Nanobody mutations against a conjugal transfer protein

The target is a conjugal transfer protein from an unclassified Methanosphaera, possibly a single domain of it: MNSDIINTLFSNIDKIHTTQMGIGRIKRNLKLDLDDGDVVDYCIKRISEYDEVVLKGKNYYIHVDDMIFTVNKNSFTIITAHLK

The starting binder is a nanobody, numbered sequentially rather than by an antibody scheme: QVQLQESGGGLVQAGGSLRLSCAASGGKASKYKLGWFRQAPGKEREFVAASNPIDDSTYYADSVRGRFTISRDNAKNTVYLEMNSLKPEDTAVYYCAAGYLYRSYSFGPEDFDFWGQGTQVTVSS

Computed backbone of the complex, before any changes:
Amino acid sequence: MNSDIINTLFSNIDKIHTTQMGIGRIKRNLKLDLDDGDVVDYCIKRISEYDEVVLKGKNYYIHVDDMIFTVNKNSFTIITAHLK
Amino acid sequence: QVQLQESGGGLVQAGGSLRLSCAASGGKASKYKLGWFRQAPGKEREFVAASNPIDDSTYYADSVRGRFTISRDNAKNTVYLEMNSLKPEDTAVYYCAAGYLYRSYSFGPEDFDFWGQGTQVTVSS
């Protein structure tokens, strides 16, 4: 089950994106000092280093160290990210 | 950061075999694609083989397919390159490389983010 979830996520990793509002939210929640244009690339790199991926409801919840990324399973939009 | 250390290079006669090892260290080493490149004098660094940790798939350059085998021991974070039926054309410095999975099916040198120091393989006729 987990390998199917992970395979699906990474088969679609090039689709991962977010909105301008999502960029602001991610920067605030993760306390990032990055240009807006670098935020999605940062998120993708951290997601690729995952500790755990859980698919629940309509979202992937990707745990990396003290961070959690929430990614919609259909659109691959990063909804939010936060520190635990 | 991932650190990579190659070993196992040396001098071998044509038709012979060698096994290269690359130990990957660092916190997230198991999450990276791992692969081998080589560079002969006067040539560009070229892809040899890679292993993807997601589905354990392996990839080979056409010039080595059927002769070289890449394998991965995730418990040791080590990737191996078994080189059989070696030819003088295989003479090169062999580099271990690691890359983030967001370009998991691209195998140019620019698609890998961390590099070892290299190990010399010399195949004599």
């Amino acid at each position: 089950m987990n390998s199917d979830i992970i395979n699906t996520l990474f088969s679609n990793i090039d689709k991962i994106h977010t909105t301008q509002m999502g960029i602001g939210r991610i920067k605030r929640n993760l306390k990032l000092d990055l240009d807006d244009g670098d935020v999605v690339d940062y998120c993708i790199k951290r997601i690729s280093e995952y500790d755990e991926v859980v698919l629940k409801g309509k979202n992937y919840y990707i745990h990396v160290d003290d961070m959690i990324f929430t990614v919609n399973k259909n659109s691959f939009t990063i909804i939010t990210a936060h520190l635990k | 950061q991932v650190q990579l250390q190659e070993s196992g290079g040396g001098l071998v006669q044509a038709g012979g075999s060698l096994r290269l090892s690359c130990a990957a260290s660092g916190g997230k080493a198991s999450k990276y694609k791992l692969g081998w490149f080589r560079q002969a004098p006067g040539k560009e660094r070229e892809f040899v083989a890679a292993s993807n940790p997601i589905d354990d798939s392996t990839y080979y350059a056409d010039s080595v397919r059927g002769r070289f085998t890449i394998s991965r021991d995730n418990a040791k974070n080590t990737v191996y390159l078994e080189m059989n039926s070696l030819k003088p054309e295989d003479t090169a410095v062999y580099y271990c490389a690691a890359g983030y999975l967001y370009r998991s099916y691209s195998f140019g040198p620019e698609d890998f983010d961390f590099w070892g120091q290299g190990t010399q393989v010399t195949v004599s006729s």

All structures and binding effects described here come from computation, not from experiment.

What does A29P/L101M do to the starting design? Binder Ala29 in CDR1 has no lasting target contact, while Leu101 in CDR3 rests against target Phe10.

Result: Predicted binding is improved, and this candidate becomes the reference. Pro29 makes no contact either, and Met101 stays on Phe10, but the pose shifts. Binder Lys28 gains a hydrogen bond to the backbone of target Glu49, binder Asn52 gains one to target Asn7, and binder Ile54 reaches target Ser3. Binder Tyr32 and Tyr100 let go of target Glu49 and Lys45, respectively. Proline may stiffen the loop, or flexible methionine may fit the aromatic ring better.

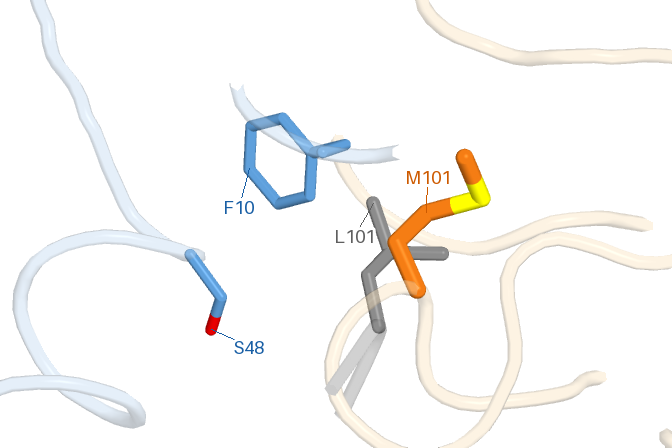
L101M near target Phe10 and Ser48, with the old side chain gray, the new one orange and target residues blue. Dashes in these pictures mark polar contacts in a single prediction; the text counts only contacts that most of the models share.

How does K28R/Y102E compare? Binder Lys28 touches target Glu49, bonds to its backbone and forms a salt bridge with target Asp65. Binder Tyr102 in CDR3 lies against target Ile44, Lys45 and Ser48.

Result: Predicted affinity falls sharply. The calculation finds no reliable pose. Arginine preserves the positive charge, so the likelier problem is glutamate, whose charge would be costly to bury beside Ile44.

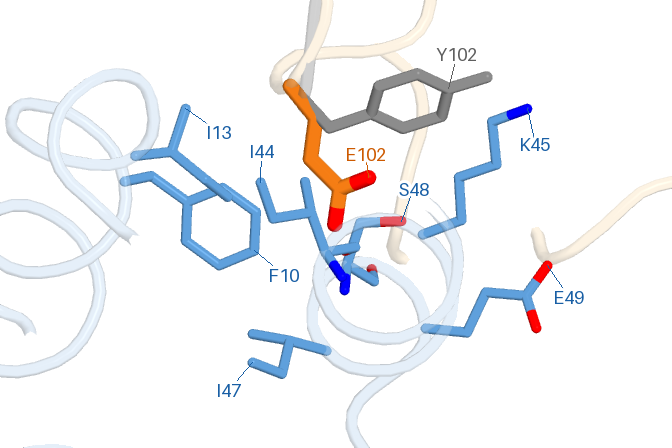
Y102E overlaid on the reference pose, near target Ile44, Lys45 and Ser48.

What happens with L34V/Y105R? Binder Leu34 in CDR1 does not engage the target. Binder Tyr105 in CDR3 hydrogen-bonds to target Asn7 and sits against Asn7, Phe10 and Ser11.

Result: The candidate is expected to be a much weaker binder. Val34 makes no contact, Arg105 only grazes Phe10 and Ser11, and binder Asn52 loses its bond to Asn7. A flat ring probably covers this helix surface better than a charged chain, though Val34 could also disturb the nanobody's core.

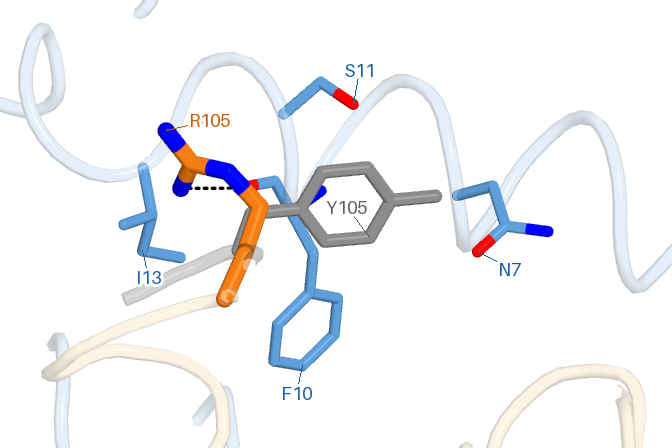
Y105R beside target Asn7, Phe10 and Ser11.

Where does K31R/Y102V lead? Binder Lys31 in CDR1 touches target Glu49 and Tyr50 and hydrogen-bonds to the Tyr50 backbone. Binder Tyr102 covers target Ile44, Lys45 and Ser48.

Result: Predicted binding is stronger, making this the new reference. Arg31 keeps the lysine's contacts, and Val102 holds Ile44 and Lys45. Binder Tyr32 regains its packing and hydrogen bond with Glu49, and binder Tyr100 returns to Lys45. Binder Asn52 and Asp55 lose their bonds to target Asn7, and binder Ile54 leaves target Ser3. Compact valine may let the tyrosines settle closer, but Arg31 could share the credit.

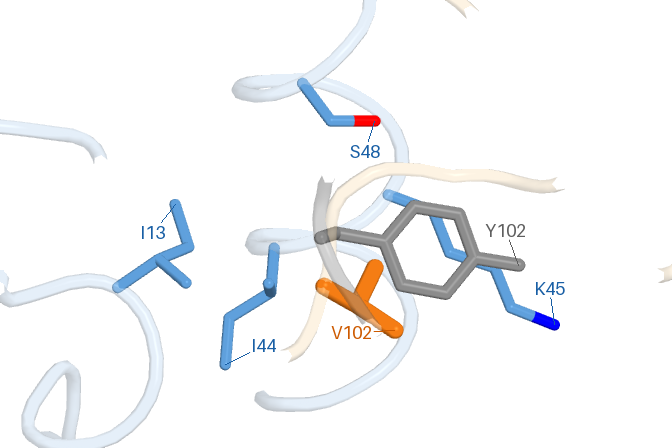
Y102V next to target Ile13, Ile44, Lys45 and Ser48.

What is the effect of Y32T/V102G? Binder Tyr32 in CDR1 lies against target Glu49 and hydrogen-bonds to it. Binder Val102 touches target Ile44 and Lys45.

Result: The calculation strongly disfavors this candidate. Thr32 has no lasting contact, Gly102 offers only a backbone hydrogen bond to target Ser48, and binder Tyr100 leaves Lys45. Binder Asn52 and Asp55 bond to target Asn7 again, and binder Ile54 reaches target Ser3, but these gains apparently cannot replace the lost packing.

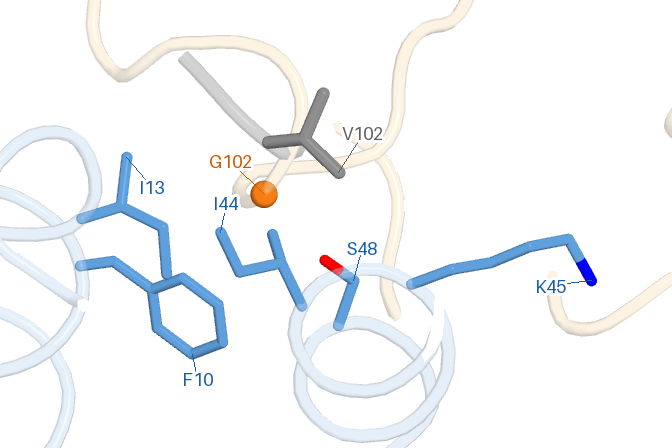
V102G near target Ile44, Lys45 and Ser48.

How does Y32F/Y100I fare? Binder Tyr32 hydrogen-bonds to target Glu49, while Tyr100 in CDR3 rests on target Lys45 and Glu49.

Result: Predicted binding is greatly reduced, with no dependable placement on the target. Phenylalanine lacks the hydroxyl for a hydrogen bond, and isoleucine lacks a broad ring to lay across long charged side chains. Either loss could matter.

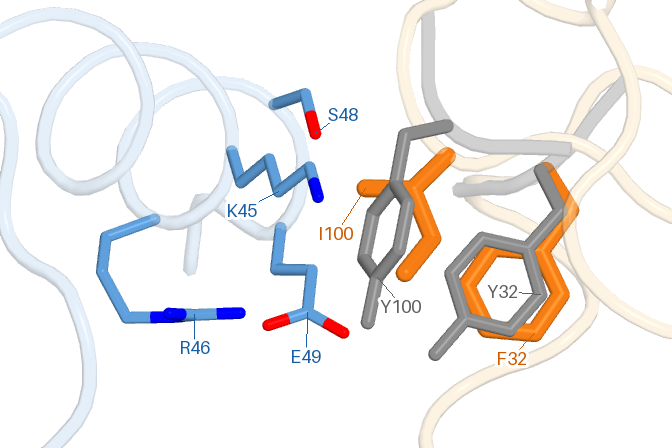
Y32F/Y100I superimposed on the reference pose, near target Lys45 and Glu49.

What follows from K28Q/Y32L? Binder Lys28 now forms salt bridges with target Asp51 and Asp65, and both it and binder Tyr32 touch and hydrogen-bond to target Glu49.

Result: Predicted affinity drops steeply, and the pose becomes uncertain. Neutral glutamine cannot form salt bridges and leucine has no hydrogen-bonding side chain, so CDR1 probably loses its match to this acidic patch.

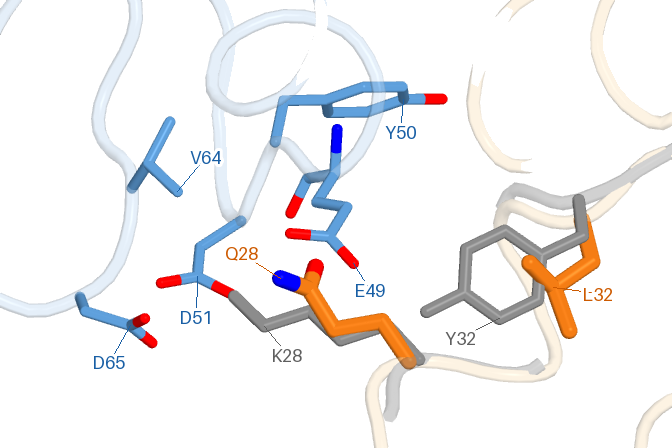
K28Q/Y32L laid over the reference pose, near target Glu49, Asp51 and Asp65.

What does Y100D/S104W bring? Binder Tyr100 covers target Lys45 and Glu49, and Ser104 in CDR3 hydrogen-bonds to the backbone of target Phe10.

Result: A far weaker binder is expected. No convincing complex emerges. Aspartate removes the ring and could repel Glu49, while tryptophan may be too bulky so close to the target's backbone.

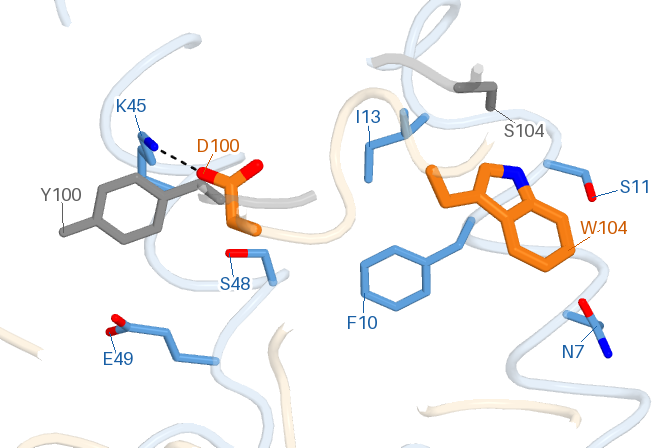
Y100D/S104W with target Phe10, Ser11, Lys45 and Glu49.

How does Y32R/V102F change things? Binder Tyr32 touches and bonds to target Glu49, and binder Val102 sits against target Ile44 and Lys45.

Result: Predicted binding is much weaker. Yet Arg32 stays against Glu49 and forms a salt bridge with it, and Phe102 adds target Ile13 to the valine's partners. The contacts do not explain the loss, a reminder that an added interaction need not be a net gain.

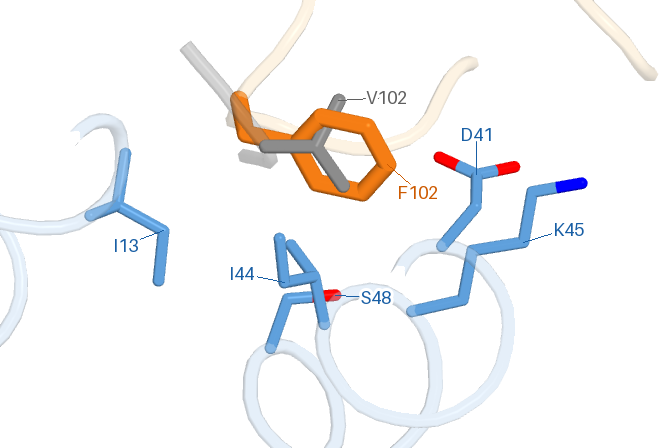
V102F among target Ile13, Ile44 and Lys45.

What comes of G27K/R103K? Binder Gly27 in CDR1 has no regular target partner, and Arg103 in CDR3 only brushes target Ile13.

Result: The calculation favors this candidate, which becomes the reference. Lys27 has no regular partner either, and Lys103 brushes Ile13 just as lightly, so the contacts offer no explanation. Extra positive charge near the acidic patch or a change in loop shape is possible.

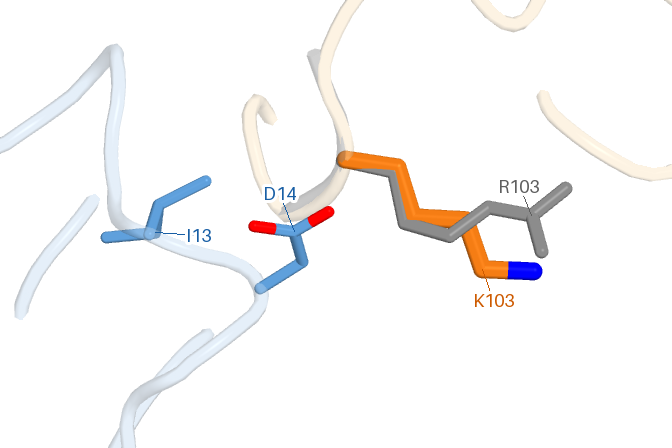
R103K near target Ile13 and Asp14.

What happens with K28R/I54R? Binder Lys28 engages target Glu49, Asp51 and Asp65. Binder Ile54 in CDR2 nestles against target Ile6, Asn7 and Phe10.

Result: Predicted affinity falls a long way. Arg28 keeps the lysine's interactions and also lies against Asp51. Arg54 retains only Phe10, and binder Met101 loses that same ring. This points to the charge placed on a largely hydrophobic patch, although neither mutation is tested alone.

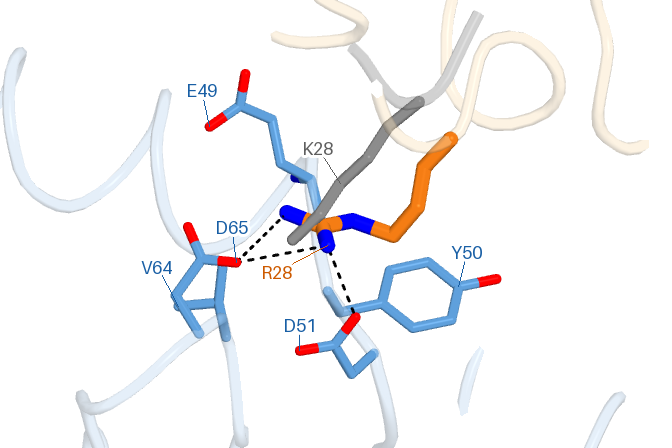
K28R facing target Glu49, Asp51 and Asp65.

How does D55S/Y100G compare? Binder Asp55 in CDR2 is only marginally in contact with target Asn7, whereas binder Tyr100 lies across target Lys45 and Glu49.

Result: This candidate is heavily disfavored by the calculation. Neither new residue holds the target, and CDR3 changes partners. Binder Met101 trades target Phe10 for Ser48, binder Lys103 replaces Val102 against target Ile44, and binder Asp113 forms a salt bridge with Lys45. Tyr100 probably helps position the loop as well as supplying contact.

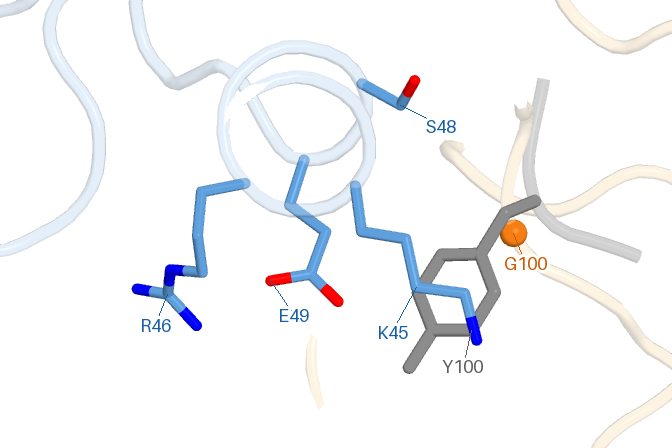
Y100G near target Lys45, Ser48 and Glu49.

What does Y100L/V102L do? Binder Tyr100 touches target Lys45 and Glu49, and binder Val102 touches target Ile44 and Lys45.

Result: Predicted binding is substantially reduced. The leucines keep those partners, and Leu100 adds target Ser48. However, binder Tyr32 no longer lies against Glu49, and binder Met101 leaves target Phe10. The altered shapes may unseat their neighbors, suggesting that hydrophobic character alone is insufficient.

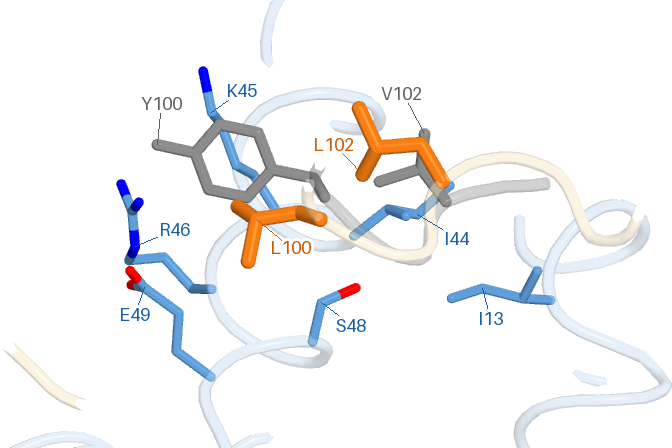
Y100L/V102L against target Ile44, Lys45, Ser48 and Glu49.

Where does Y100N/S104A lead? Binder Tyr100 spans target Lys45 and Glu49, while in this reference binder Ser104 just skims target Phe10 and Ser11.

Result: The candidate is expected to bind far more weakly. Asn100 hydrogen-bonds to target Ser48 instead, and Ala104 has no lasting contact. Binder Tyr32 loses its packing against Glu49, and binder Lys27 comes near the like charge of target Arg46. A small polar group seems a poor substitute for the ring.

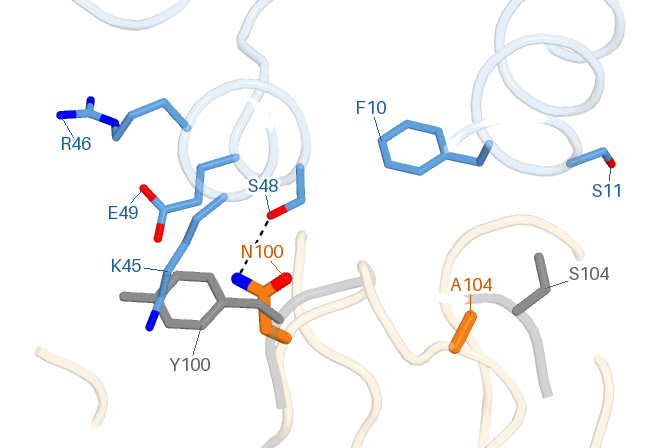
Y100N/S104A near target Phe10, Ser11, Lys45, Ser48 and Glu49.

What is the effect of R31S/I54L? Binder Arg31 lies along target Glu49 and Tyr50 and bonds to the Tyr50 backbone. Binder Ile54 touches target Ile6, Asn7 and Phe10.

Result: Predicted affinity is much lower, and no trustworthy pose is found. Serine is probably too short to stand in for arginine, though leucine's different branching could also spoil the fit.

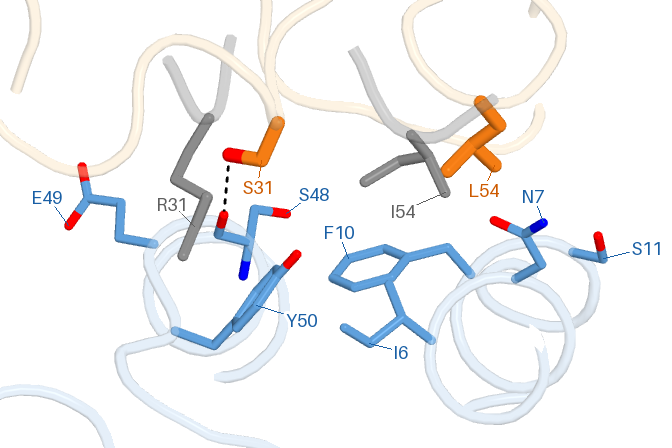
R31S/I54L with target Ile6, Asn7, Phe10, Glu49 and Tyr50.

How does K28L/Y100I fare? Binder Lys28 pairs with target Asp51 and Asp65 and bonds to the Glu49 backbone. Binder Tyr100 rests on target Lys45 and Glu49.

Result: The calculation disfavors it by a wide margin and cannot settle on a binding arrangement. Leucine brings no charge to the acidic patch, and Ile100 again removes the ring, so both could contribute.

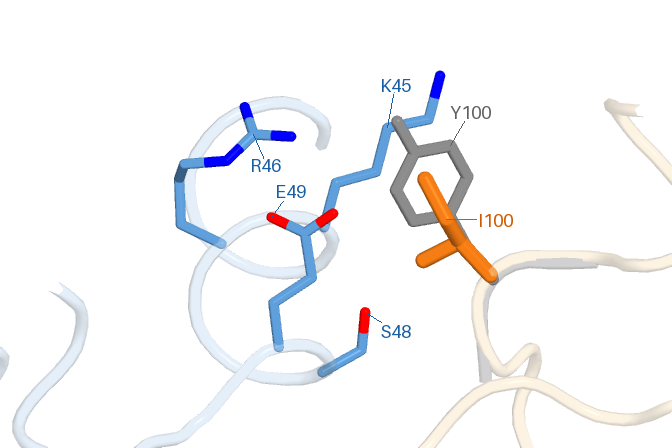
Y100I placed on the reference pose, beside target Lys45 and Glu49.

What follows from M101P/V102Y? Binder Met101 meets target Phe10, and binder Val102 meets target Ile44 and Lys45.

Result: Predicted binding weakens greatly. Pro101 touches target Ser48 instead of Phe10, Tyr102 adds target Ile13, and binder Ile54 loses target Ile6. Earlier references accommodate Tyr102, so proline is the stronger suspect, as it restricts the backbone and leaves Phe10 less covered. Giving up valine may cost something too.

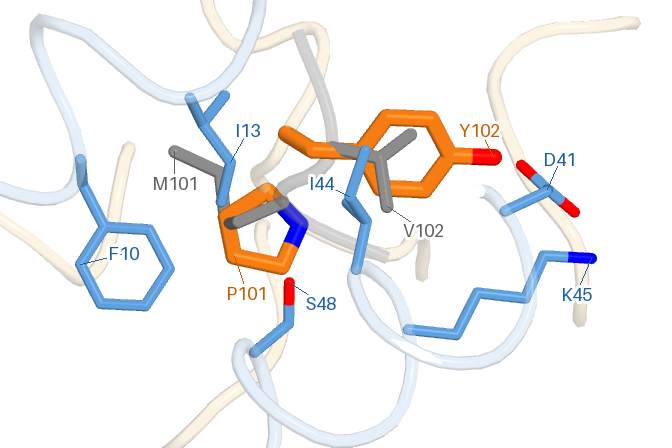
M101P/V102Y near target Phe10, Ile13, Ile44, Lys45 and Ser48.

What does R31Y/M101L bring? Binder Arg31 touches target Glu49 and Tyr50 and bonds to the latter's backbone, while binder Met101 lies against target Phe10.

Result: A much weaker binder is expected, with no credible pose. Leu101 reaches Phe10 in the starting design, so the larger cost may be replacing a flexible, positive side chain with a rigid, neutral ring beside Glu49.

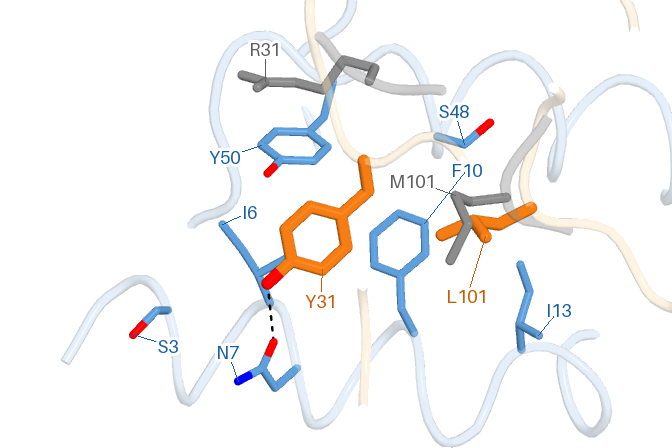
R31Y/M101L near target Phe10, Ser48 and Tyr50.

What happens with K28H/I54Y? Binder Lys28 interacts with target Glu49, Asp51 and Asp65, and binder Ile54 fits against target Ile6, Asn7 and Phe10.

Result: Predicted affinity falls markedly, and the binder's placement is unresolved. Histidine is shorter than lysine and mostly neutral, so the salt bridges probably suffer. Tyrosine may also crowd the site that isoleucine fills.

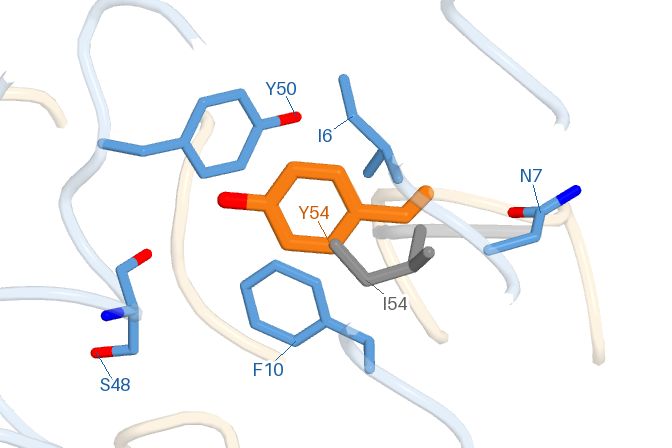
I54Y overlaid on the reference pose, near target Ile6, Asn7 and Phe10.

The best design overall is the reference reached with G27K/R103K. It carries G27K/A29P/K31R/L101M/Y102V/R103K, has a confidently modelled interface and is expected to be a much stronger binder than the starting nanobody.

Its sequence is: QVQLQESGGGLVQAGGSLRLSCAASGKKPSRYKLGWFRQAPGKEREFVAASNPIDDSTYYADSVRGRFTISRDNAKNTVYLEMNSLKPEDTAVYYCAAGYMVKSYSFGPEDFDFWGQGTQVTVSS

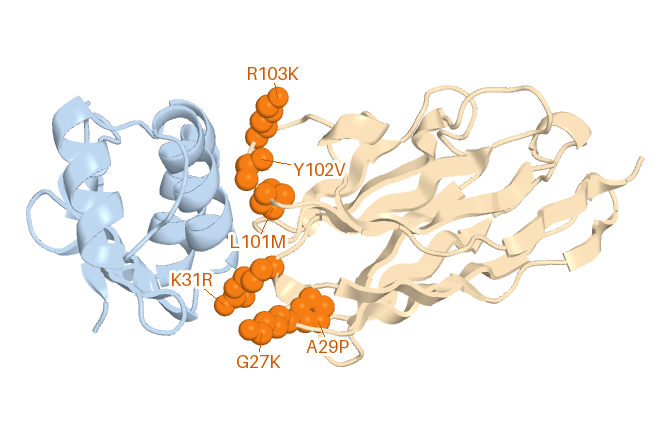
The final complex, with the target pale blue, the binder pale orange and side chains that differ from the start shown as orange spheres.

Because every candidate carries paired mutations, single-position preferences remain inferences. At the target's acidic patch, the predictions favor long, positive side chains in CDR1: lysine at binder position 28 for Glu49, Asp51 and Asp65, and arginine or lysine at 31 for Glu49 and Tyr50. They favor tyrosine at binder positions 32 and 100, the first hydrogen-bonding to target Glu49 and the second covering target Lys45 and Glu49.

Along the target's helices, the predictions favor modestly sized nonpolar side chains: binder Ile54 against Ile6, Asn7 and Phe10, binder Met101 against Phe10, and binder Val102 against Ile44 and Lys45. Binder Ser104 and Tyr105 also appear worth keeping. The changes to avoid, by these calculations, are removing the positive charge at binder 28 or 31, replacing the tyrosine at 32 or 100, putting a charge at 54 or 102, and shortening 101 to proline or 102 to glycine. Extra contacts or bulk do not by themselves improve predicted binding, especially when neighboring residues lose their hold.